Fitting a nanobody to POP5

A phenylalanine in a helix of POP5 sits right next to a pair of glutamates, putting a greasy ring and negative charge side by side. It marks our site on this ribonuclease P/MRP protein subunit from Reduviidae, the assassin bugs. The binder is a 122-residue nanobody. All structures and binding effects here are computed, and none has been tested in the lab.

The target: MVRFKNRYVAVEVKPEKSSKDFKKLSGKELSRQILCVVSRLHGEFGLAAVRHGFSVSYCNEITHIAIIRVRHGPHKIVTSSFPAITSLGNVQAKINTLYVGGTLHQCYKMILKHQKESLLKLLPSIKEEERLFFEEEFLNLGGFLTKKQRDK

The starting nanobody: QVQLVETGGGLVQAGGSLRLSCAASGNISDFIIMGWYRQAPGKQRELVAAIQSNGRTRYADSVQGRFTISRDNAKNAVYLQMNSLTPEDTAVYFCNAIRFDEDSPLEPVAYWGQGTQVTVSS

Residues are numbered sequentially along each chain, not by an antibody scheme. That phenylalanine is the target's Phe138, beside its Glu136 and Glu137. Each round mutates the best nanobody so far, called the parent, and is judged against it.

Round one combines Asn54Lys in CDR2 with Asn96Lys and Leu106Gln in CDR3, and is predicted to weaken binding. Both asparagines only graze the target, whereas Leu106 nestles among the target's Ile65, Leu98, His114 and Gln115. A polar amide may suit that partly greasy spot poorly, but the variant has no reliable modeled pose and the three effects cannot be separated.

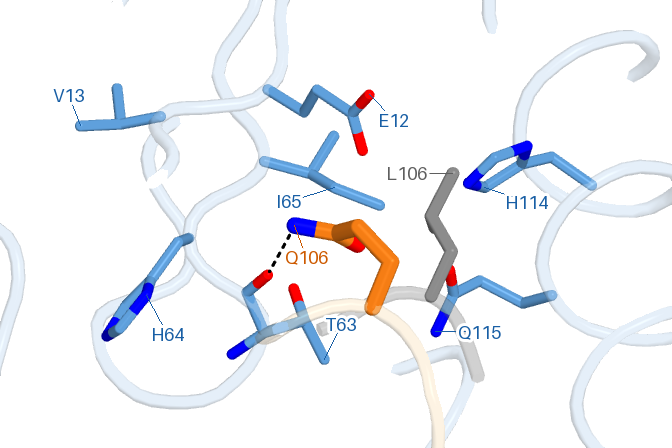
Leu106Gln near the target's Ile65, His114 and Gln115, with the old side chain gray, the new one orange and target residues blue. Here and below, any dashes link polar atoms that lie close in one sampled model; the text goes by what most predictions agree on, which may be fewer bonds.

Round two makes Pro108Ile and Ala110Gly in CDR3, and predicted affinity is higher. Ile108 keeps the proline's contacts with the target's Ser118, Leu122 and Phe138, reaches its Gln115 and adds a backbone hydrogen bond to its Ser118. Unlike proline, isoleucine has a backbone NH to donate, which may help. Gly110 largely lets go of the target's Leu122. The pair goes into the new parent.

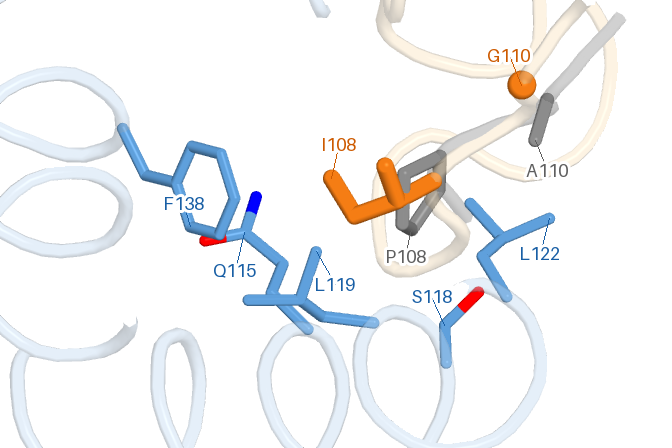
Pro108Ile and Ala110Gly with the target's Gln115, Ser118, Leu122 and Phe138.

Round three tries Ser53Asp in CDR2, which is predicted to bind worse. The serine hydrogen bonds to the target's Glu137. Aspartate gives that up and sets one negative charge beside another, so repulsion is a likely cause. Ser53 stays.

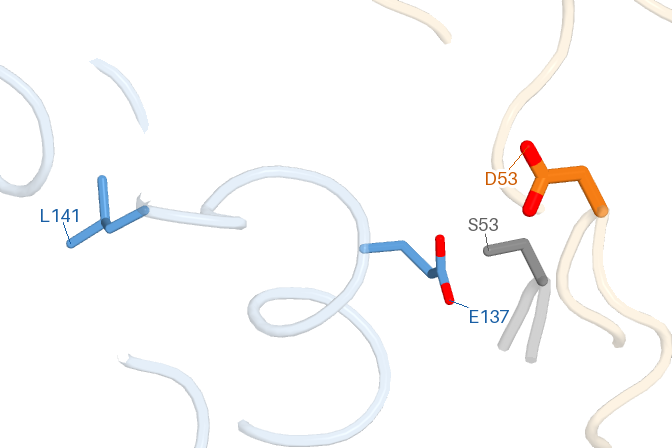
Ser53Asp beside the target's Glu137 and Leu141.

Round four brings Gln52Arg in CDR2 together with Glu107Asn and Ile108Pro in CDR3, and predicted affinity is far lower. In the parent, Gln52 lies against the target's Phe133 and Glu137, Glu107 brushes its Ser118, and Ile108 hydrogen bonds to that same serine. No trustworthy pose emerges for the variant, so there are no new contacts to explain the drop.

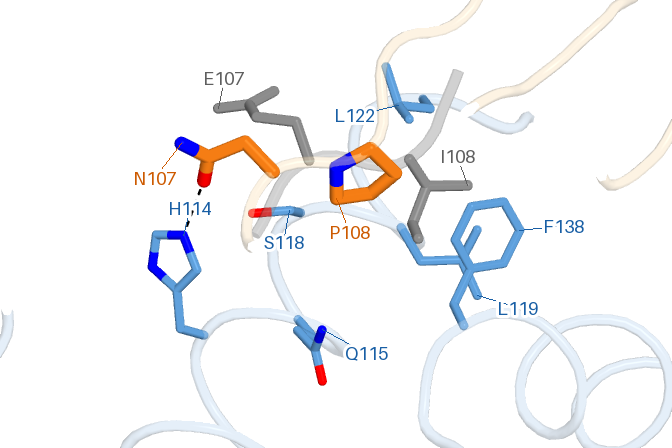
Ile108Pro and Glu107Asn near the target's His114, Ser118, Leu122 and Phe138.

In round five, the CDR3 pair Phe100Leu and Asp103Ser is inferior by the score. Leu100 still touches the target's Thr63 and Phe138, and Ser103 keeps the backbone hydrogen bond to its Lys14. The contacts thus say little. Losing an aromatic ring or losing a negative charge near the lysine could each be responsible.

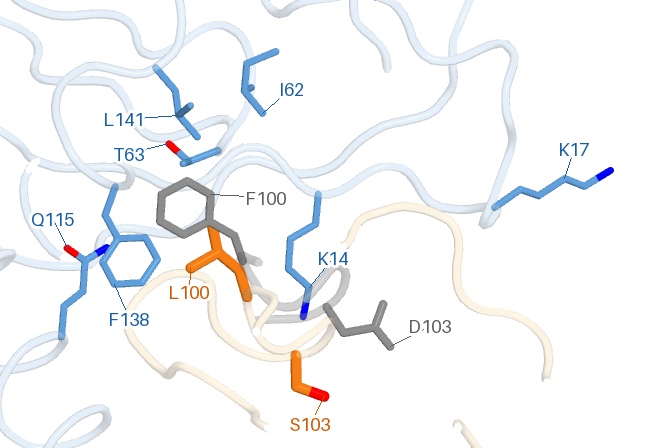
Phe100Leu and Asp103Ser with the target's Lys14, Thr63 and Phe138.

Round six swaps Arg56Lys in CDR2, and predicted binding is about the same. Lysine preserves the salt bridge to the target's Glu136 and also leans on its Phe133. Either positive side chain seems able to do this job, and the parent keeps its arginine.

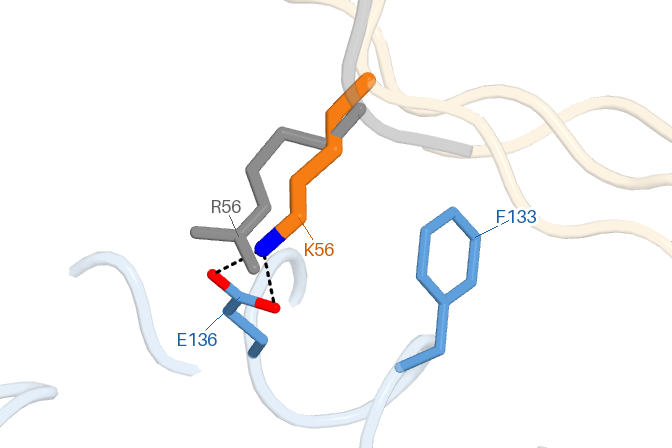
Arg56Lys next to the target's Phe133 and Glu136.

Round seven makes Gln52Ser, which is predicted to strengthen binding. The glutamine rests on the target's Phe133 and Glu137 and hydrogen bonds to the backbone of the former, while serine touches only the glutamate. Nearby Ser53 loses a hydrogen bond too. In exchange, the binder's Ile33, Leu47 and Arg56 gain contact with the target's Phe138, Phe134 and Phe133, respectively. A smaller side chain may let this face settle onto the aromatic rings. Ser52 is carried forward.

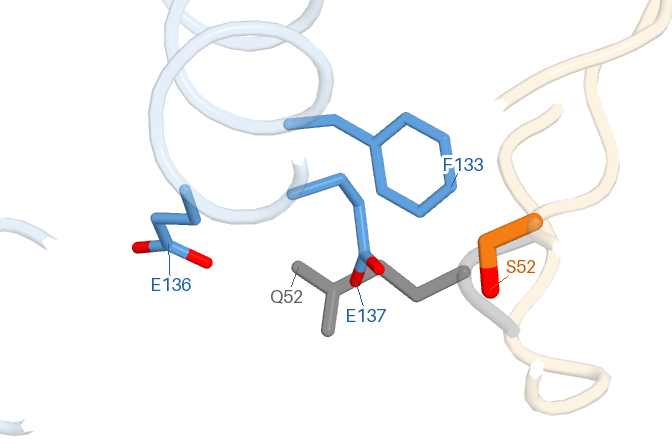
Gln52Ser with the target's Phe133, Glu136 and Glu137.

Round eight pairs Ala50Gly and Tyr59Ala in CDR2, and predicted affinity falls. Ala50 presses against the target's Phe133 and Phe134, which glycine scarcely reaches. Tyr59 only skims the target's Glu130, and alanine makes no lasting contact. The binder's Ile33 and Leu47 also lose the packing they just gained. The missing methyl at 50 is a plausible cause, though the tyrosine could matter to the nanobody's own fold.

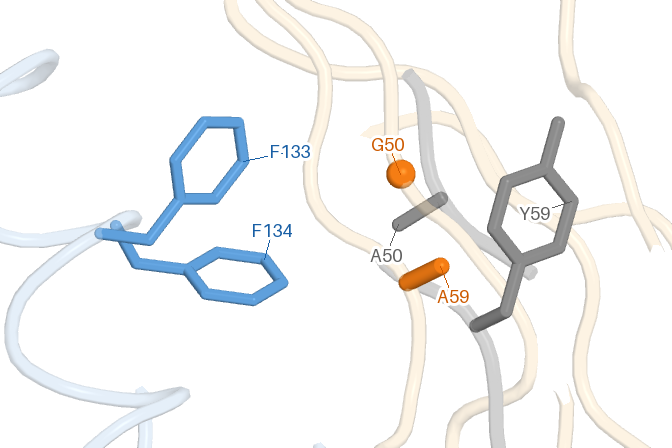
Ala50Gly and Tyr59Ala with the target's Phe133 and Phe134.

Round nine tests Leu106Ile, and the variant is predicted to bind worse. In this parent, leucine contacts the target's Leu98, Ile111 and His114. Isoleucine keeps the first and last but trades the target's Ile111 for its Ile65. The two side chains are the same size and similarly hydrophobic, so the difference probably lies in shape, with isoleucine branching closer to the backbone.

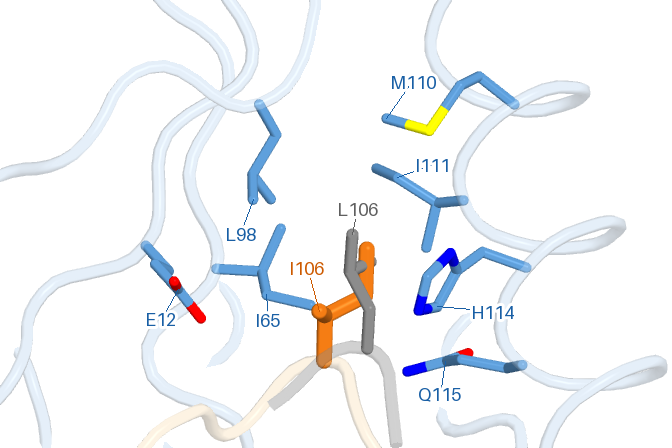
Leu106Ile among the target's Ile65, Leu98, Ile111 and His114.

Round ten's Ser52His is inferior by the score. Histidine keeps the contact with the target's Glu137 and even adds a hydrogen bond to it. However, the binder's Ala50 comes off the target's Phe134, and Arg56 loses its packing against that glutamate. As with glutamine, bulk here seems to cost the neighbors more than a hydrogen bond repays.

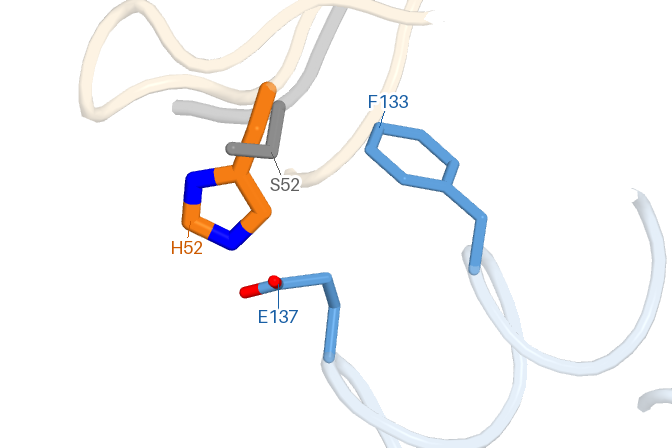
Ser52His beside the target's Phe133 and Glu137.

Round eleven combines Ser52Glu and Arg56Thr, and is predicted to weaken binding sharply. In the parent, Ser52 touches the target's Glu137, and Arg56 forms salt bridges with both that residue and its neighbor Glu136. The variant cannot be placed with confidence. Still, adding an acid and removing a base opposite two glutamates would be expected to hurt, whichever matters more.

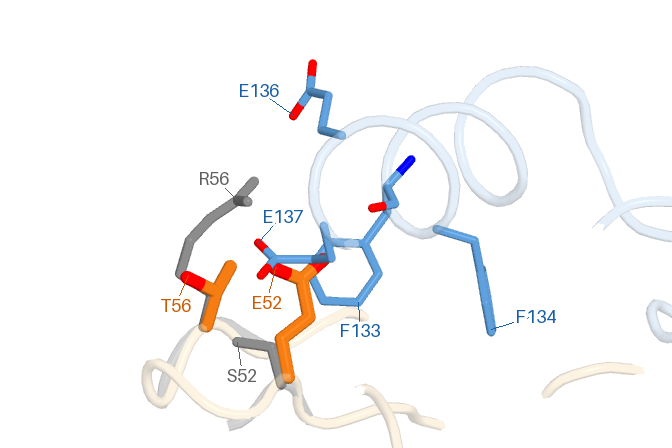
Ser52Glu and Arg56Thr laid onto the parent's pose, near the target's Phe133, Glu136 and Glu137.

Round twelve makes Ile108Pro on its own, and predicted affinity is lower. Proline still touches the target's Leu119, Leu122 and Phe138, but loses the contact with its Gln115 and the backbone hydrogen bond to its Ser118. This isolates a preference for isoleucine over proline, and suggests that Pro108Ile contributed to the gain in round two.

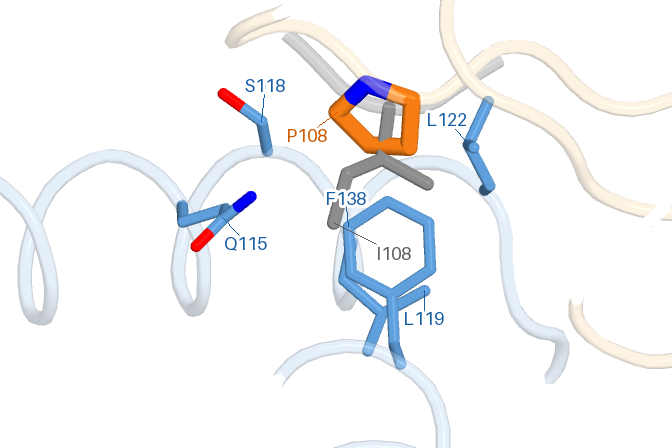
Ile108Pro with the target's Gln115, Ser118, Leu119, Leu122 and Phe138.

Round thirteen puts Ile108Phe at the same site, and it is predicted to bind worse. Phenylalanine keeps the backbone hydrogen bond and the contacts with the target's Gln115 and Phe138, yet no longer meets its Leu119 or Leu122. The hydrogen bond alone is apparently not enough, and a flat ring may fit between these leucines less well than a compact, branched chain.

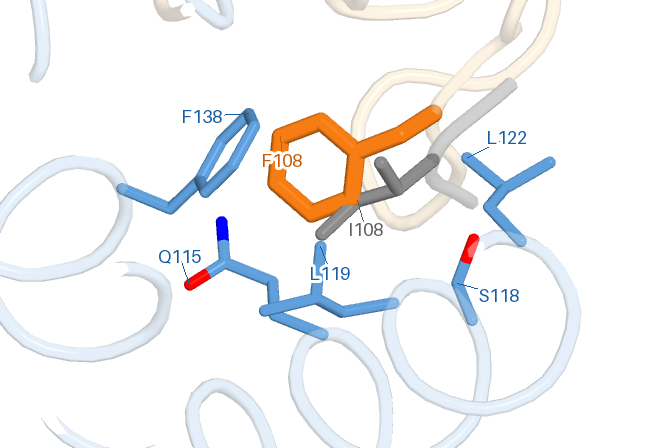
Ile108Phe facing the target's Gln115, Leu119, Leu122 and Phe138.

With Leu106Asp in round fourteen, predicted affinity drops a long way. The leucine's packing on the target's Leu98, Ile111 and His114 disappears, and aspartate instead touches its Ile65 and lies close to its negatively charged Glu12. The variant probably pays twice, for lost hydrophobic contact and for charge repulsion. Leu106 stays.

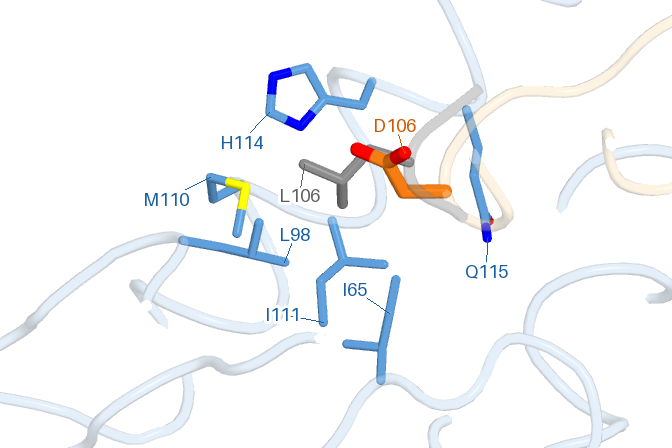
Leu106Asp near the target's Ile65, Leu98, Ile111 and His114.

Round fifteen introduces Phe100Tyr, which is superior by the score. The ring remains against the target's Thr63 and Phe138, exchanging contact with its Gln115 for its Ile62. Tyrosine also hydrogen bonds to the backbone of the target's Phe138. Its hydroxyl seems to supply a polar anchor while the aromatic packing survives, and Tyr100 joins the parent.

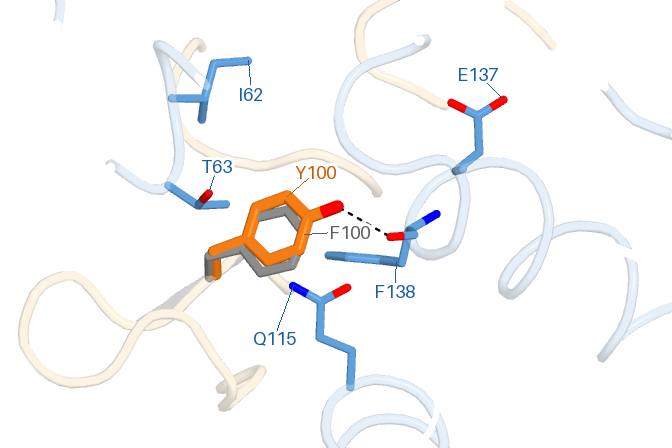
Phe100Tyr with the target's Ile62, Thr63, Gln115 and Phe138.

Round sixteen makes Asp101Ser, Asp103Glu and Gly110Ala, all in CDR3, and is predicted to strengthen binding. Position 101 has no stable target contact before or after. Asp103 merely rests against the target's Lys14, whereas the longer Glu103 forms a salt bridge and a backbone hydrogen bond with it. Ala110 restores packing on the target's Leu122. Either gain could help, but neither is tested alone. All three mutations are kept.

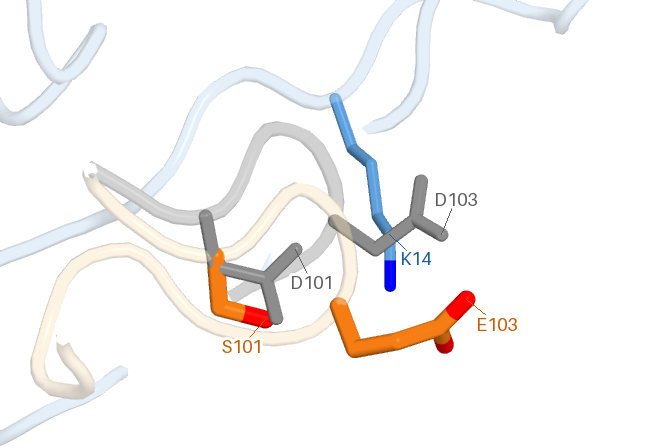
Asp103Glu and Asp101Ser with the target's Lys14.

That variant is the best design overall. It has a confidently modeled interface and is predicted to bind far better than the start, from which it differs by Gln52Ser, Phe100Tyr, Asp101Ser, Asp103Glu and Pro108Ile.

Its sequence: QVQLVETGGGLVQAGGSLRLSCAASGNISDFIIMGWYRQAPGKQRELVAAISSNGRTRYADSVQGRFTISRDNAKNAVYLQMNSLTPEDTAVYFCNAIRYSEESPLEIVAYWGQGTQVTVSS

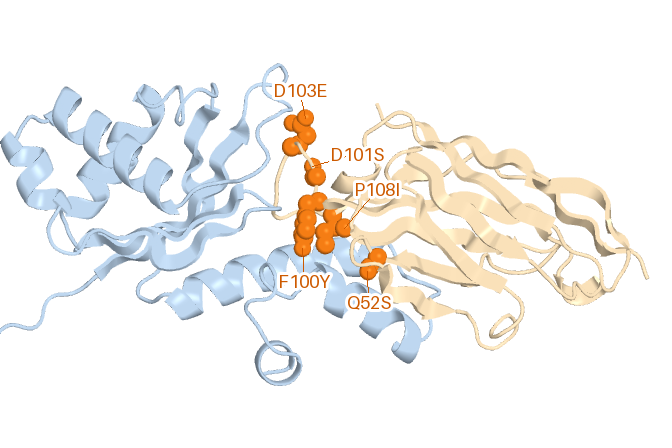
The final complex, with the target pale blue, the binder pale orange and the side chains that differ from the start as orange spheres.

So what does POP5 want? The predictions favor a well-fitted hydrophobic CDR3. That means leucine at binder position 106, against the target's Leu98, Ile111 and His114, and isoleucine at 108, which covers the target's Leu119, Leu122 and Phe138 while its backbone bonds to the target's Ser118. At 100 they favor tyrosine, offering both a ring and a hydroxyl. The binder's Glu103 and Ala110 suit their partners, though their support comes only from a combined change.

Elsewhere, the binder's Ile32, Ile33, Leu47, Ala50 and Ile98 cover the target's Phe133, Phe134 and Phe138 between them. Facing the target's glutamates, the predictions favor a small serine at 52, a neutral serine at 53 and a positive charge at 56, whether arginine or lysine. They disfavor acids near the target's Glu137 or Glu12, bulk at binder position 52, proline or phenylalanine at 108, and even the subtle switch to isoleucine at 106.